The target is a STAS (sulfate transporter and anti-sigma factor antagonist) domain protein from Pirellulaceae. Its binding site spans helical surfaces and the loops beside them.

Target sequence: MSNLGSSPVNHSNQNHRDPSIEKGPCSNNGSEQTVTCSTQQLNSLKNARKLSQELVRWMRRQTESQEQSSQSVQTLKLDLGGVDRLSSVGVNELIEINRKARKMGVKLILTEVGEAVQEVFAVTRLERMFHVVNTSPS

The starting design is a 78-residue minibinder: MSEEELIDELEREVRKLRRVAGERARRYEFLYEAVRRGEEPNFEYELSGRKISEEEYRILRRAIRIEFRIMLRRAGLL

Computed backbone of the complex, before any changes:
């Protein structure tokens, strides 16, 4: 993937050594990325590992960018609206993504978590591990 | 509780599920066999409240929790 939700800076090399040309009154209110997940992505070992690797690459790029621009904490949102089933593989990968995000200082939020997935979290006793924010109250 | 004890508990729950749910228990029987052989099954946790009785649901919850504990232990996350 050549270009994943870069900040407003476009076309530069991946390390910004320039003095900042940004002259905004707002500092870093757009420091978040949303990634939409599907059942097939989370419940296949190969696909889940690819997703996790891509997310780690994104988080690493944000950390490097933060060093150049004094950006605030980055937020990664995983939209689970397309996830209607969760397997043992999928739960394990969400745990690993959460652990990596914490280690890298990235705030992980799960959004649009449906009833079936919430039941899996309850049964496996993971309700308190994840920060869940749904826009549709049940 | 040891892994062997968890596998024994899983077998008991799957047997209960067979008695309550008949053919719907077949995929869980396959899950148990894979777990017993030491395989890492990629098992979708399907929890369906509309098509199953409360007793079937309770058995499924226990079986899923037990299988999940085994998988976490094998993955070194527990």
């Amino acid at each position: 993937m050549s270009n994943l939700g870069s900040s407003p800076v476009n076309h530069s090399n991946q390390n910004h050594r320039d003095p900042s040309i940004e002259k905004g009154p707002c500092s870093n209110n757009g420091s978040e990325q949303t990634v939409t997940c599907s059942t097939q992505q989370l419940n296949s070992l190969k696909n889940a590992r690819k997703l996790s690797q891509e997310l780690v690459r994104w988080m690493r790029r944000q950390t490097e960018s933060q060093e150049q621009s004094s950006q605030s904490v980055q937020t990664l949102k995983l939209d689970l609206g397309g996830v209607d089933r969760l397997s043992s593989v999928g739960v394990n990968e969400l745990i690993e993504i959460n652990r990596k995000a914490r280690k890298m200082g990235v705030k992980l939020i799960l959004t649009e978590v449906g009833e079936a997935v919430q039941e899996v979290f309850a049964v496996t006793r993971l309700e308190r591990m994840f920060h869940v924010v749904n826009t549709s109250p049940s | 509780m040891s892994e062997e004890e968890l596998i024994d508990e899983l077998e008991r729950e799957v047997r209960k599920l067979r008695r309550v749910a008949g053919e719907r228990a077949r995929r869980y029987e396959f899950l148990y066999e894979a777990v017993r052989r030491g395989e890492e099954p990629n098992f979708e946790y399907e929890l369906s409240g509309r098509k199953i009785s409360e007793e079937e649901y309770r058995i499924l919850r226990r079986a899923i929790r037990i299988e999940f504990r085994i998988m976490l232990r094998r993955a070194g996350l527990l």

A binder loop, from Pro41 to Leu47, runs along the target's Arg85 to Val89 and reaches Glu119 and Val120. The binder's third helix lies against target residues including Ile95, Val123 and Leu126. All structures and effects on binding here are a prediction model's presumably reasonable estimates, and none has been measured. The starting design serves as the first running best.

## Proline 41 to alanine

Would swapping the running best for a design with proline 41 changed to alanine improve our hit?

No, it is a predicted setback. The binder's Pro41 hydrogen bonds through its backbone to the target's Ser88, and the alanine design has no reliable bound position. Alanine keeps the backbone carbonyl, so what is missed may be the proline ring's restraint on the loop.

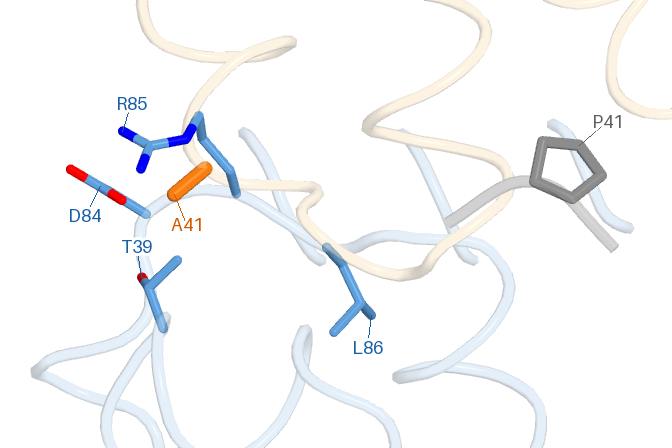
Proline 41 to alanine is laid onto the earlier pose near target Asp84, Arg85 and Leu86, with the old side chain gray, the new one orange and target residues blue. In every panel, a dashed line is a polar contact in that particular model; only those that persist from model to model count as bonds in the text.

## Asparagine 42 to glutamine

Is the design with asparagine 42 mutated to glutamine expected to bind better than the running best?

No, it is predicted to bind less well. In the binder loop, Asn42 hydrogen bonds to the target's Ser87 and Asn43 backbone and rests against Val89. With glutamine, the binder's placement becomes uncertain. The extra carbon probably carries the amide past its partners.

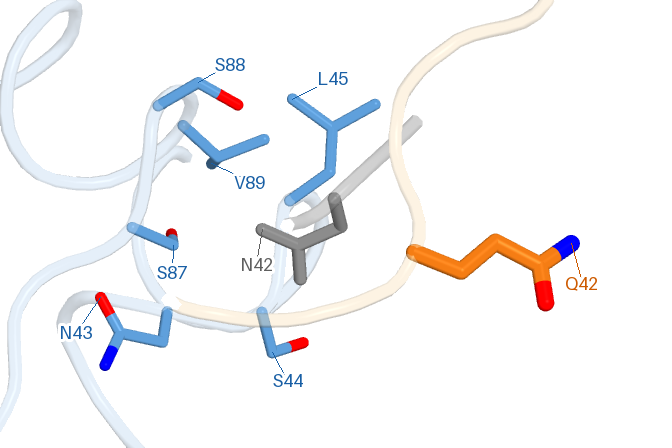
Asparagine 42 to glutamine is overlaid on the earlier pose beside target Asn43, Ser87 and Val89.

## Leucine 47 to isoleucine

How does mutating leucine 47 to isoleucine alter the way the binder recognises the target?

Predicted recognition worsens. The loop's Leu47 lies against the target's Glu119 and Val120, and the mutant gives no convincing complex. Both side chains are hydrophobic and equal in size, which suggests that isoleucine's branch near the backbone fits poorly.

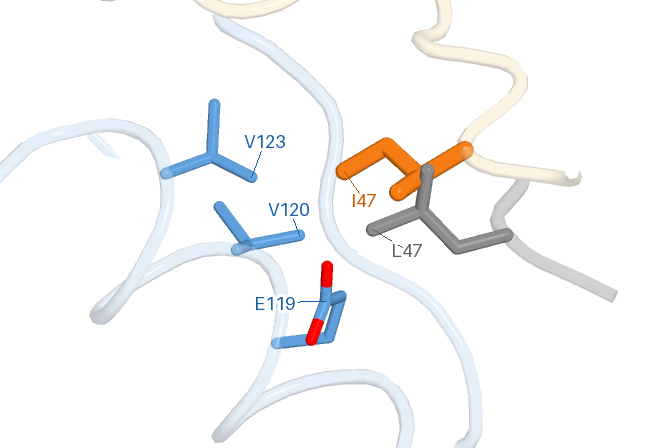
Leucine 47 to isoleucine is shown with target Glu119, Val120 and Val123.

## Glutamate 44 to tryptophan

Would changing glutamate 44 to tryptophan improve our hit?

No, the model points to a setback. The loop's Glu44 forms a salt bridge with the target's Arg85, whereas the tryptophan design cannot be placed with confidence. A bulky ring may be hard to accommodate at this polar spot.

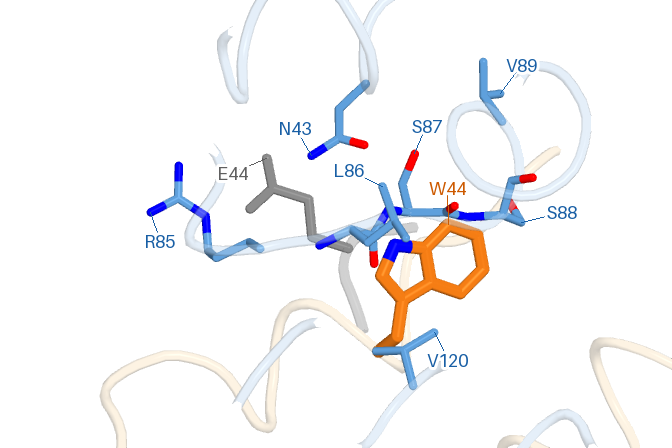
Glutamate 44 to tryptophan is superimposed on the earlier pose near target Arg85, Leu86 and Ser87.

## Glutamate 67 to valine

Does mutating glutamate 67 to valine give a better predicted binder?

No, it gives a poorer one in the model. Glu67, in the binder's third helix, only grazes the target's Ser88, yet valine leaves the bound arrangement unresolved. So slight a contact does not explain the loss.

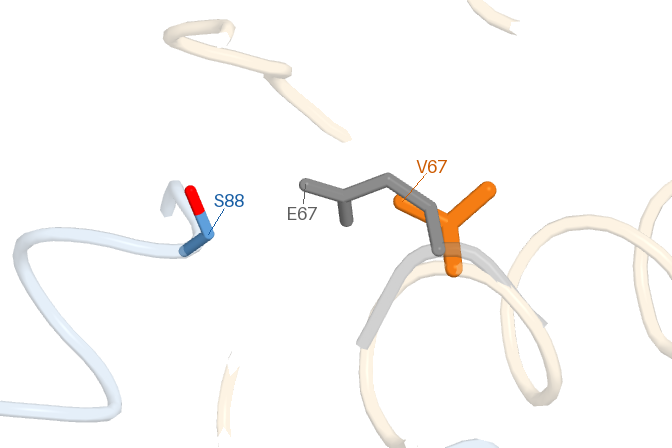
Glutamate 67 to valine appears beside target Ser88.

## Phenylalanine 43 to tyrosine

What does changing phenylalanine 43 to tyrosine do to recognition?

Modelled recognition worsens. The loop's Phe43 hydrogen bonds backbone to backbone with the target's Ser88, and no dependable complex emerges with tyrosine. That bond does not use the side chain, so the added hydroxyl may act indirectly, by disturbing how the ring supports the loop.

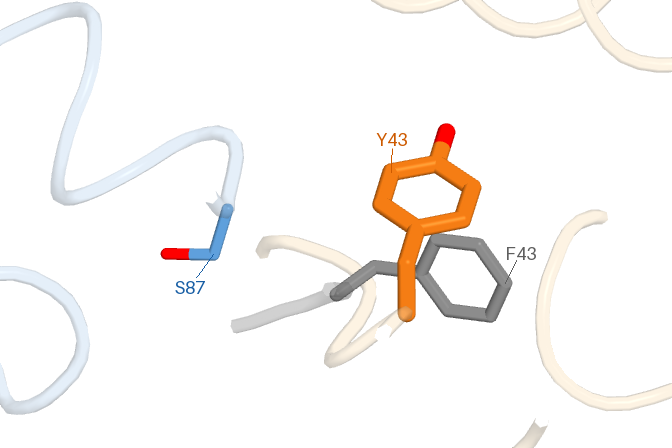
Phenylalanine 43 to tyrosine is laid onto the earlier pose next to target Ser87.

## Glutamate 44 to glutamine

Would a design with glutamate 44 mutated to glutamine be a step up?

No, it is predicted to be a lateral change. The salt bridge to the target's Arg85 becomes a hydrogen bond, and Gln44 also touches Ser87. Elsewhere, binder Glu67 gains a hydrogen bond to target Ser88 as Pro41 loses its own, and binder Asn42 lets go of target Asn43 and Val89. These shifts appear to balance, suggesting that the salt bridge is dispensable. The starting design remains the running best.

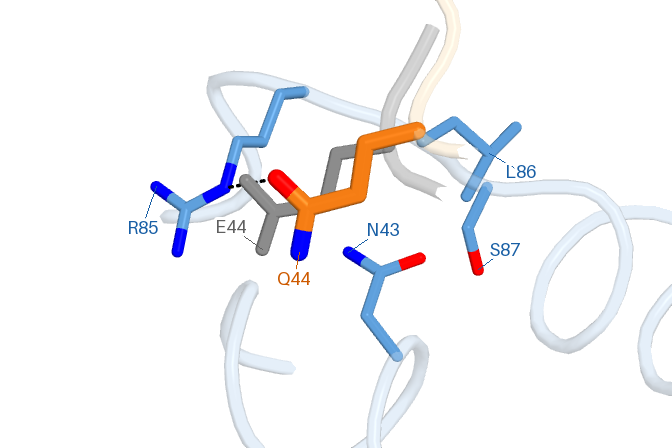
Glutamate 44 to glutamine is shown among target Asn43, Arg85, Leu86 and Ser87.

## Phenylalanine 43 to glutamine

Is a better binder expected from mutating phenylalanine 43 to glutamine?

No, a poorer one is expected. The model no longer settles on a complex, so the loop's backbone bond to target Ser88 cannot be confirmed. Since tyrosine also does worse, this position seems to prefer a wholly nonpolar ring.

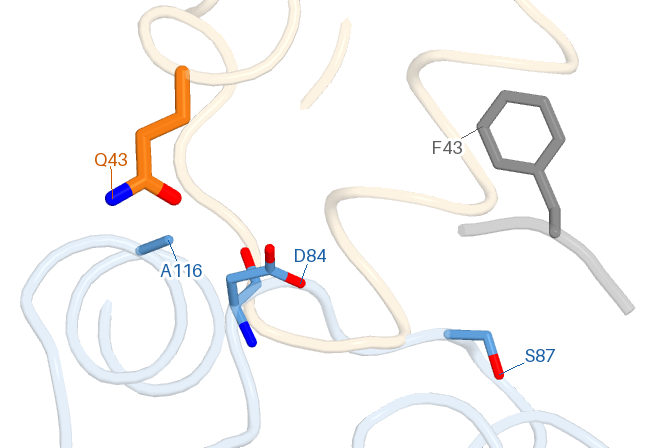
Phenylalanine 43 to glutamine is overlaid on the earlier pose with target Asp84, Ser87 and Ala116.

## Glutamate 67 to threonine

How does recognition respond to changing glutamate 67 to threonine?

It worsens in the prediction. Glu67's light touch on target Ser88 gives way to an uncertain placement of the whole binder. Threonine, like valine, branches near the backbone and favors helices less than glutamate does, so the cost may lie within the binder.

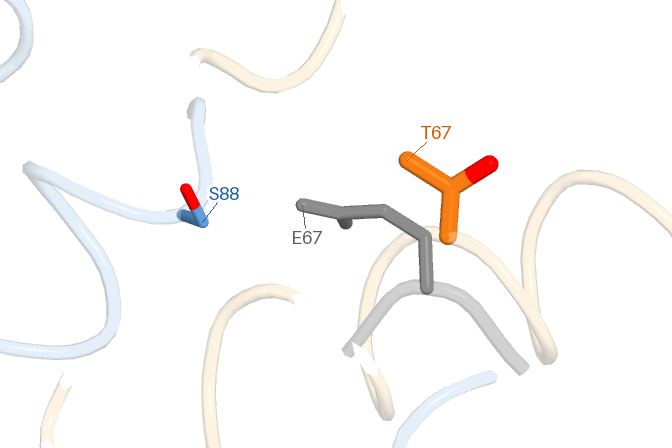
Glutamate 67 to threonine is drawn with target Ser88.

## Tyrosine 45 to histidine

Would our hit benefit from mutating tyrosine 45 to histidine?

No, this is a computed setback. The loop's Tyr45 pairs its backbone with that of target Leu86 and nestles against Ser87, Ser88, Val91 and Val120. The histidine design lacks a trustworthy pose. Its smaller, more polar ring probably covers the two valines less well.

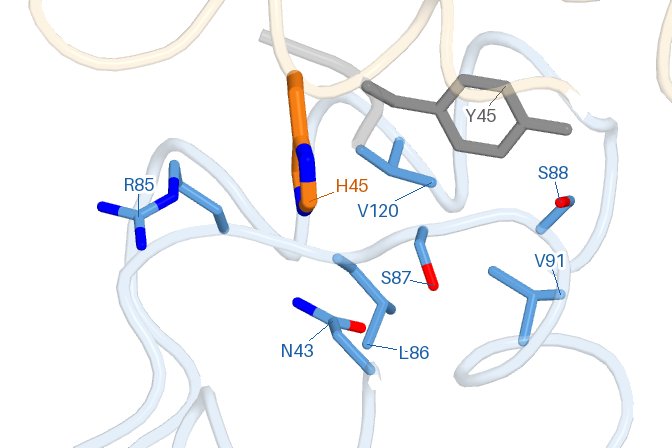
Tyrosine 45 to histidine is superimposed on the earlier pose amid target Leu86, Ser88, Val91 and Val120.

## Glutamate 44 to arginine

Is the design with glutamate 44 changed to arginine predicted to outbind the running best?

No, it is modelled as the poorer binder. The acidic partner of target Arg85 is gone, and no clear binding mode remains. A long, positive side chain would plausibly repel that arginine.

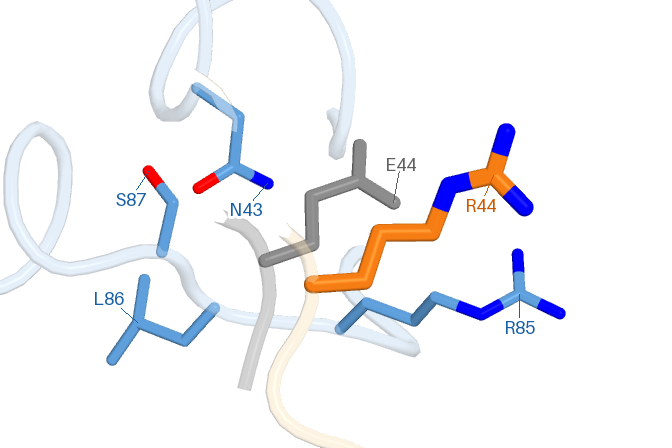
Glutamate 44 to arginine appears with target Asn43, Arg85, Leu86 and Ser87.

## Glutamate 67 to glycine

How does mutating glutamate 67 to glycine affect recognition?

Recognition is predicted to worsen. Only a marginal contact with target Ser88 is at stake, but the complex again becomes doubtful. Glycine, valine and threonine are all weaker helix formers than glutamate, so a less stable third helix would fit all three results.

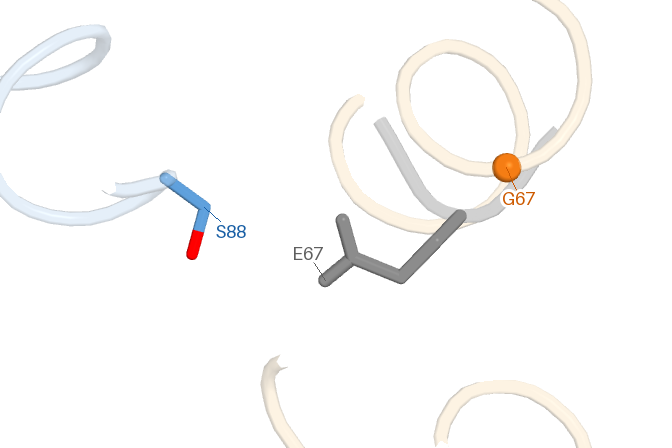
Glutamate 67 to glycine is shown near target Ser88.

## Glutamate 44 to aspartate

Would swapping in a design with glutamate 44 mutated to aspartate improve our hit?

Yes, it is a predicted improvement. The salt bridge to target Arg85 disappears, and the shorter Asp44 merely brushes Arg85, Leu86 and Ser87, so the contacts do not explain the gain. With glutamine on par and tryptophan and arginine worse, a compact polar side chain may suit the loop's shape. Asp44 is carried forward in the new running best.

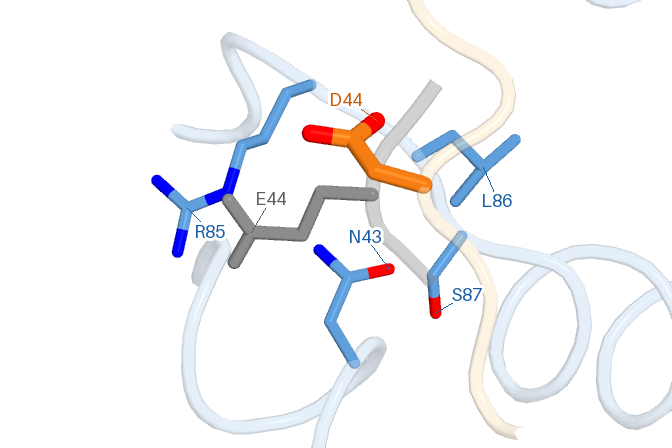
Glutamate 44 to aspartate is drawn beside target Asn43, Arg85, Leu86 and Ser87.

## Glutamate 40 to glutamine

Is the running best expected to bind better with glutamate 40 changed to glutamine?

Yes, this is the better predicted binder. Neither residue makes a consistent contact with the target from this loop position, so the interface offers no direct explanation. Removing a negative charge might help indirectly. The running best now carries Gln40 and Asp44.

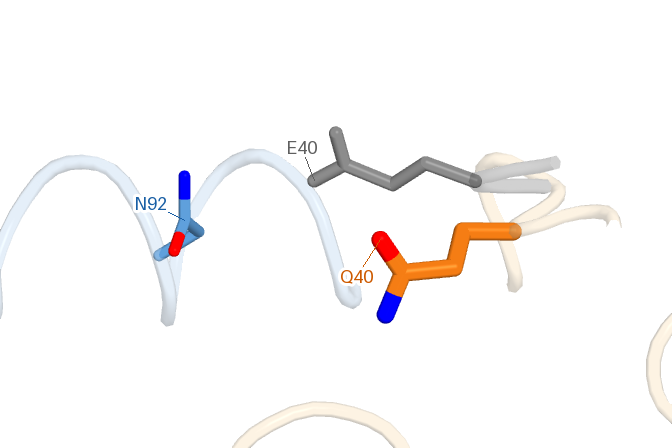
Glutamate 40 to glutamine is shown with target Asn92.

## Leucine 47 to histidine

What happens to recognition on mutating leucine 47 to histidine?

Predicted recognition worsens sharply. In the running best, Leu47 only skims the target's Glu119, yet histidine leaves the binder without a credible pose. That faint contact cannot account for the drop. Together with the isoleucine result, it suggests that leucine's particular shape helps organise the loop.

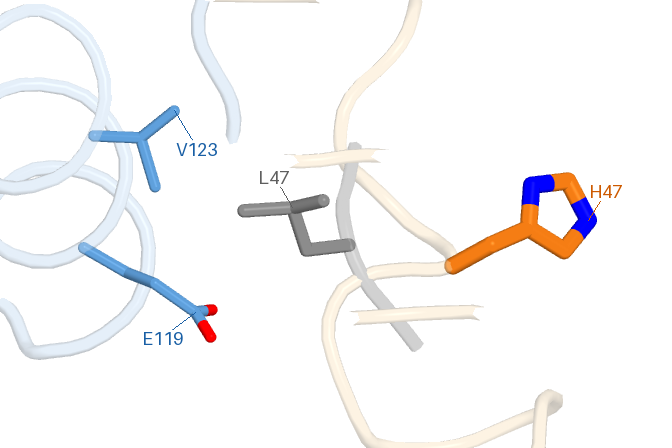
Leucine 47 to histidine is laid onto the earlier pose near target Glu119 and Val123.

## Asparagine 42 to aspartate

Would changing asparagine 42 to aspartate advance our hit?

No, it is a large predicted setback. Asp42 keeps the hydrogen bond to target Ser87 and the packing against Val89, but loses Asn42's hydrogen bonds to the target backbone at Asn43 and Val89. Aspartate matches asparagine in size but has no amide to donate a hydrogen bond. Since glutamine also does worse, both the amide and its reach seem to matter.

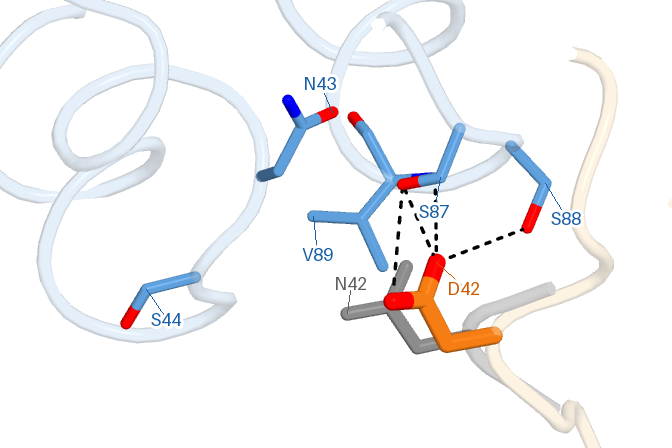
Asparagine 42 to aspartate appears among target Asn43, Ser87, Ser88 and Val89.

## Glutamate 46 to glutamine

Does mutating glutamate 46 to glutamine make a better predicted binder than the running best?

Yes, it is modelled to bind better. In the running best, the loop's Glu46 has no lasting contact with the target, whereas Gln46 settles against the target's Arg85 and Ala116. A neutral amide is probably easier to tuck against this surface than a charged group. Gln46 joins Gln40 and Asp44 in the running best.

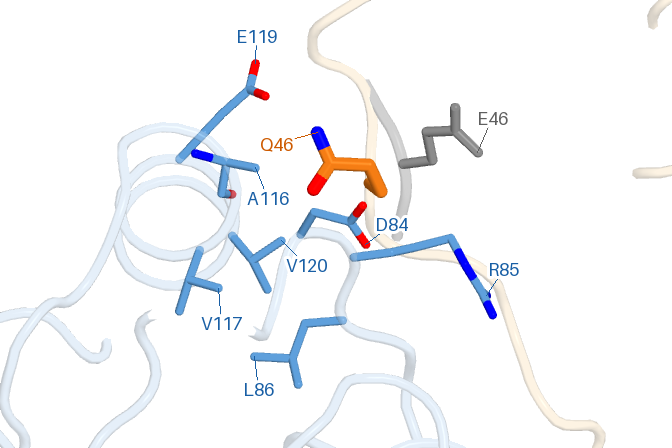
Glutamate 46 to glutamine is drawn with target Asp84, Arg85, Ala116 and Glu119.

## Phenylalanine 68 to threonine

How does mutating phenylalanine 68 to threonine alter recognition of the target?

Predicted recognition improves greatly. In the third helix, Phe68 contacts the target's Val91, Ile95, Thr124 and Leu126, while Thr68 keeps only Thr124 and Leu126. Meanwhile, binder Gln40 gains a hydrogen bond to target Ser88 and packing against Val89 and Asn92. The binder also gives up Gln46's contact with target Arg85, Tyr57's hydrogen bond to Glu119 and Arg61's contact with Val123. Removing the large ring may let the binder reseat itself, bringing Gln40 into play. This design becomes the running best.

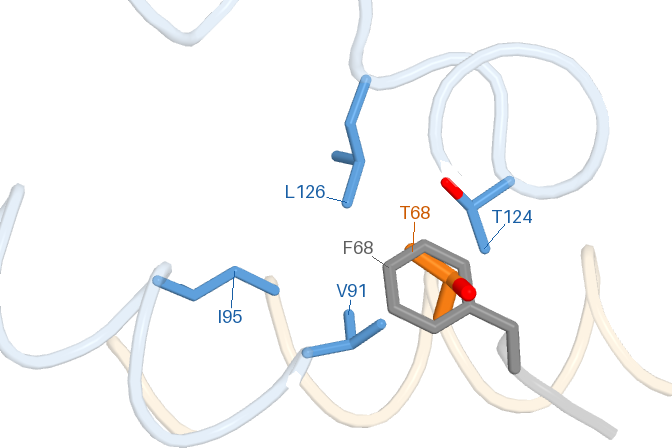
Phenylalanine 68 to threonine is shown against target Val91, Ile95, Thr124 and Leu126.

## What the predictions favor

The best design overall combines glutamate 40 to glutamine, glutamate 44 to aspartate, glutamate 46 to glutamine and phenylalanine 68 to threonine. It is predicted to bind far better than the start, and its interface is modelled with confidence.

Final sequence: MSEEELIDELEREVRKLRRVAGERARRYEFLYEAVRRGEQPNFDYQLSGRKISEEEYRILRRAIRIETRIMLRRAGLL

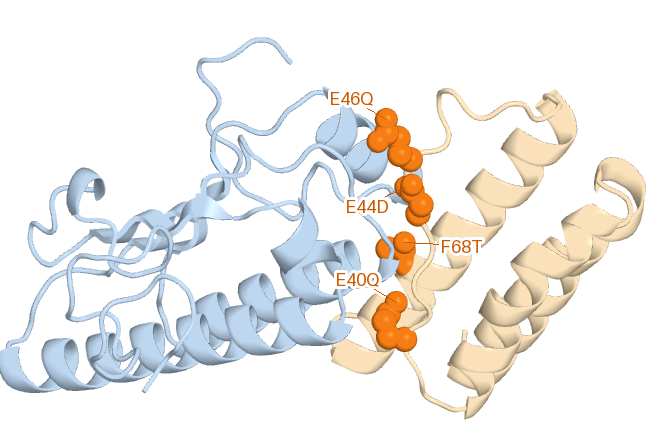
The whole final complex has the target in pale blue, the binder in pale orange and the side chains that differ from the start as orange spheres.

The predictions favor a binder loop that pairs backbone to backbone with the target's Leu86 and Ser88. Within it, they prefer the rigid Pro41, the short amide of Asn42, the nonpolar ring of Phe43 and the large ring of Tyr45, which covers target Val91 and Val120. Neutral glutamines do better than glutamates at binder positions 40 and 46, and the short aspartate does best of the residues tried at 44. Just beyond them, binder Ser48 hydrogen bonds to target Glu119.

On the third helix, the small threonine is strongly favored over phenylalanine at 68. Hydrophobic contact comes from binder Ile64 on target Val123, Met71 on Ile95, and Leu72 on Ile95, Leu126 and Met129, though no mutation tests these binder positions.

The predictions argue against lengthening or charging binder residue 42, adding polarity at 43, putting bulk or positive charge at 44, and using histidine at 45. They also discourage replacing Leu47 or putting a poor helix former at 67, even though neither position is a main contact in the final interface.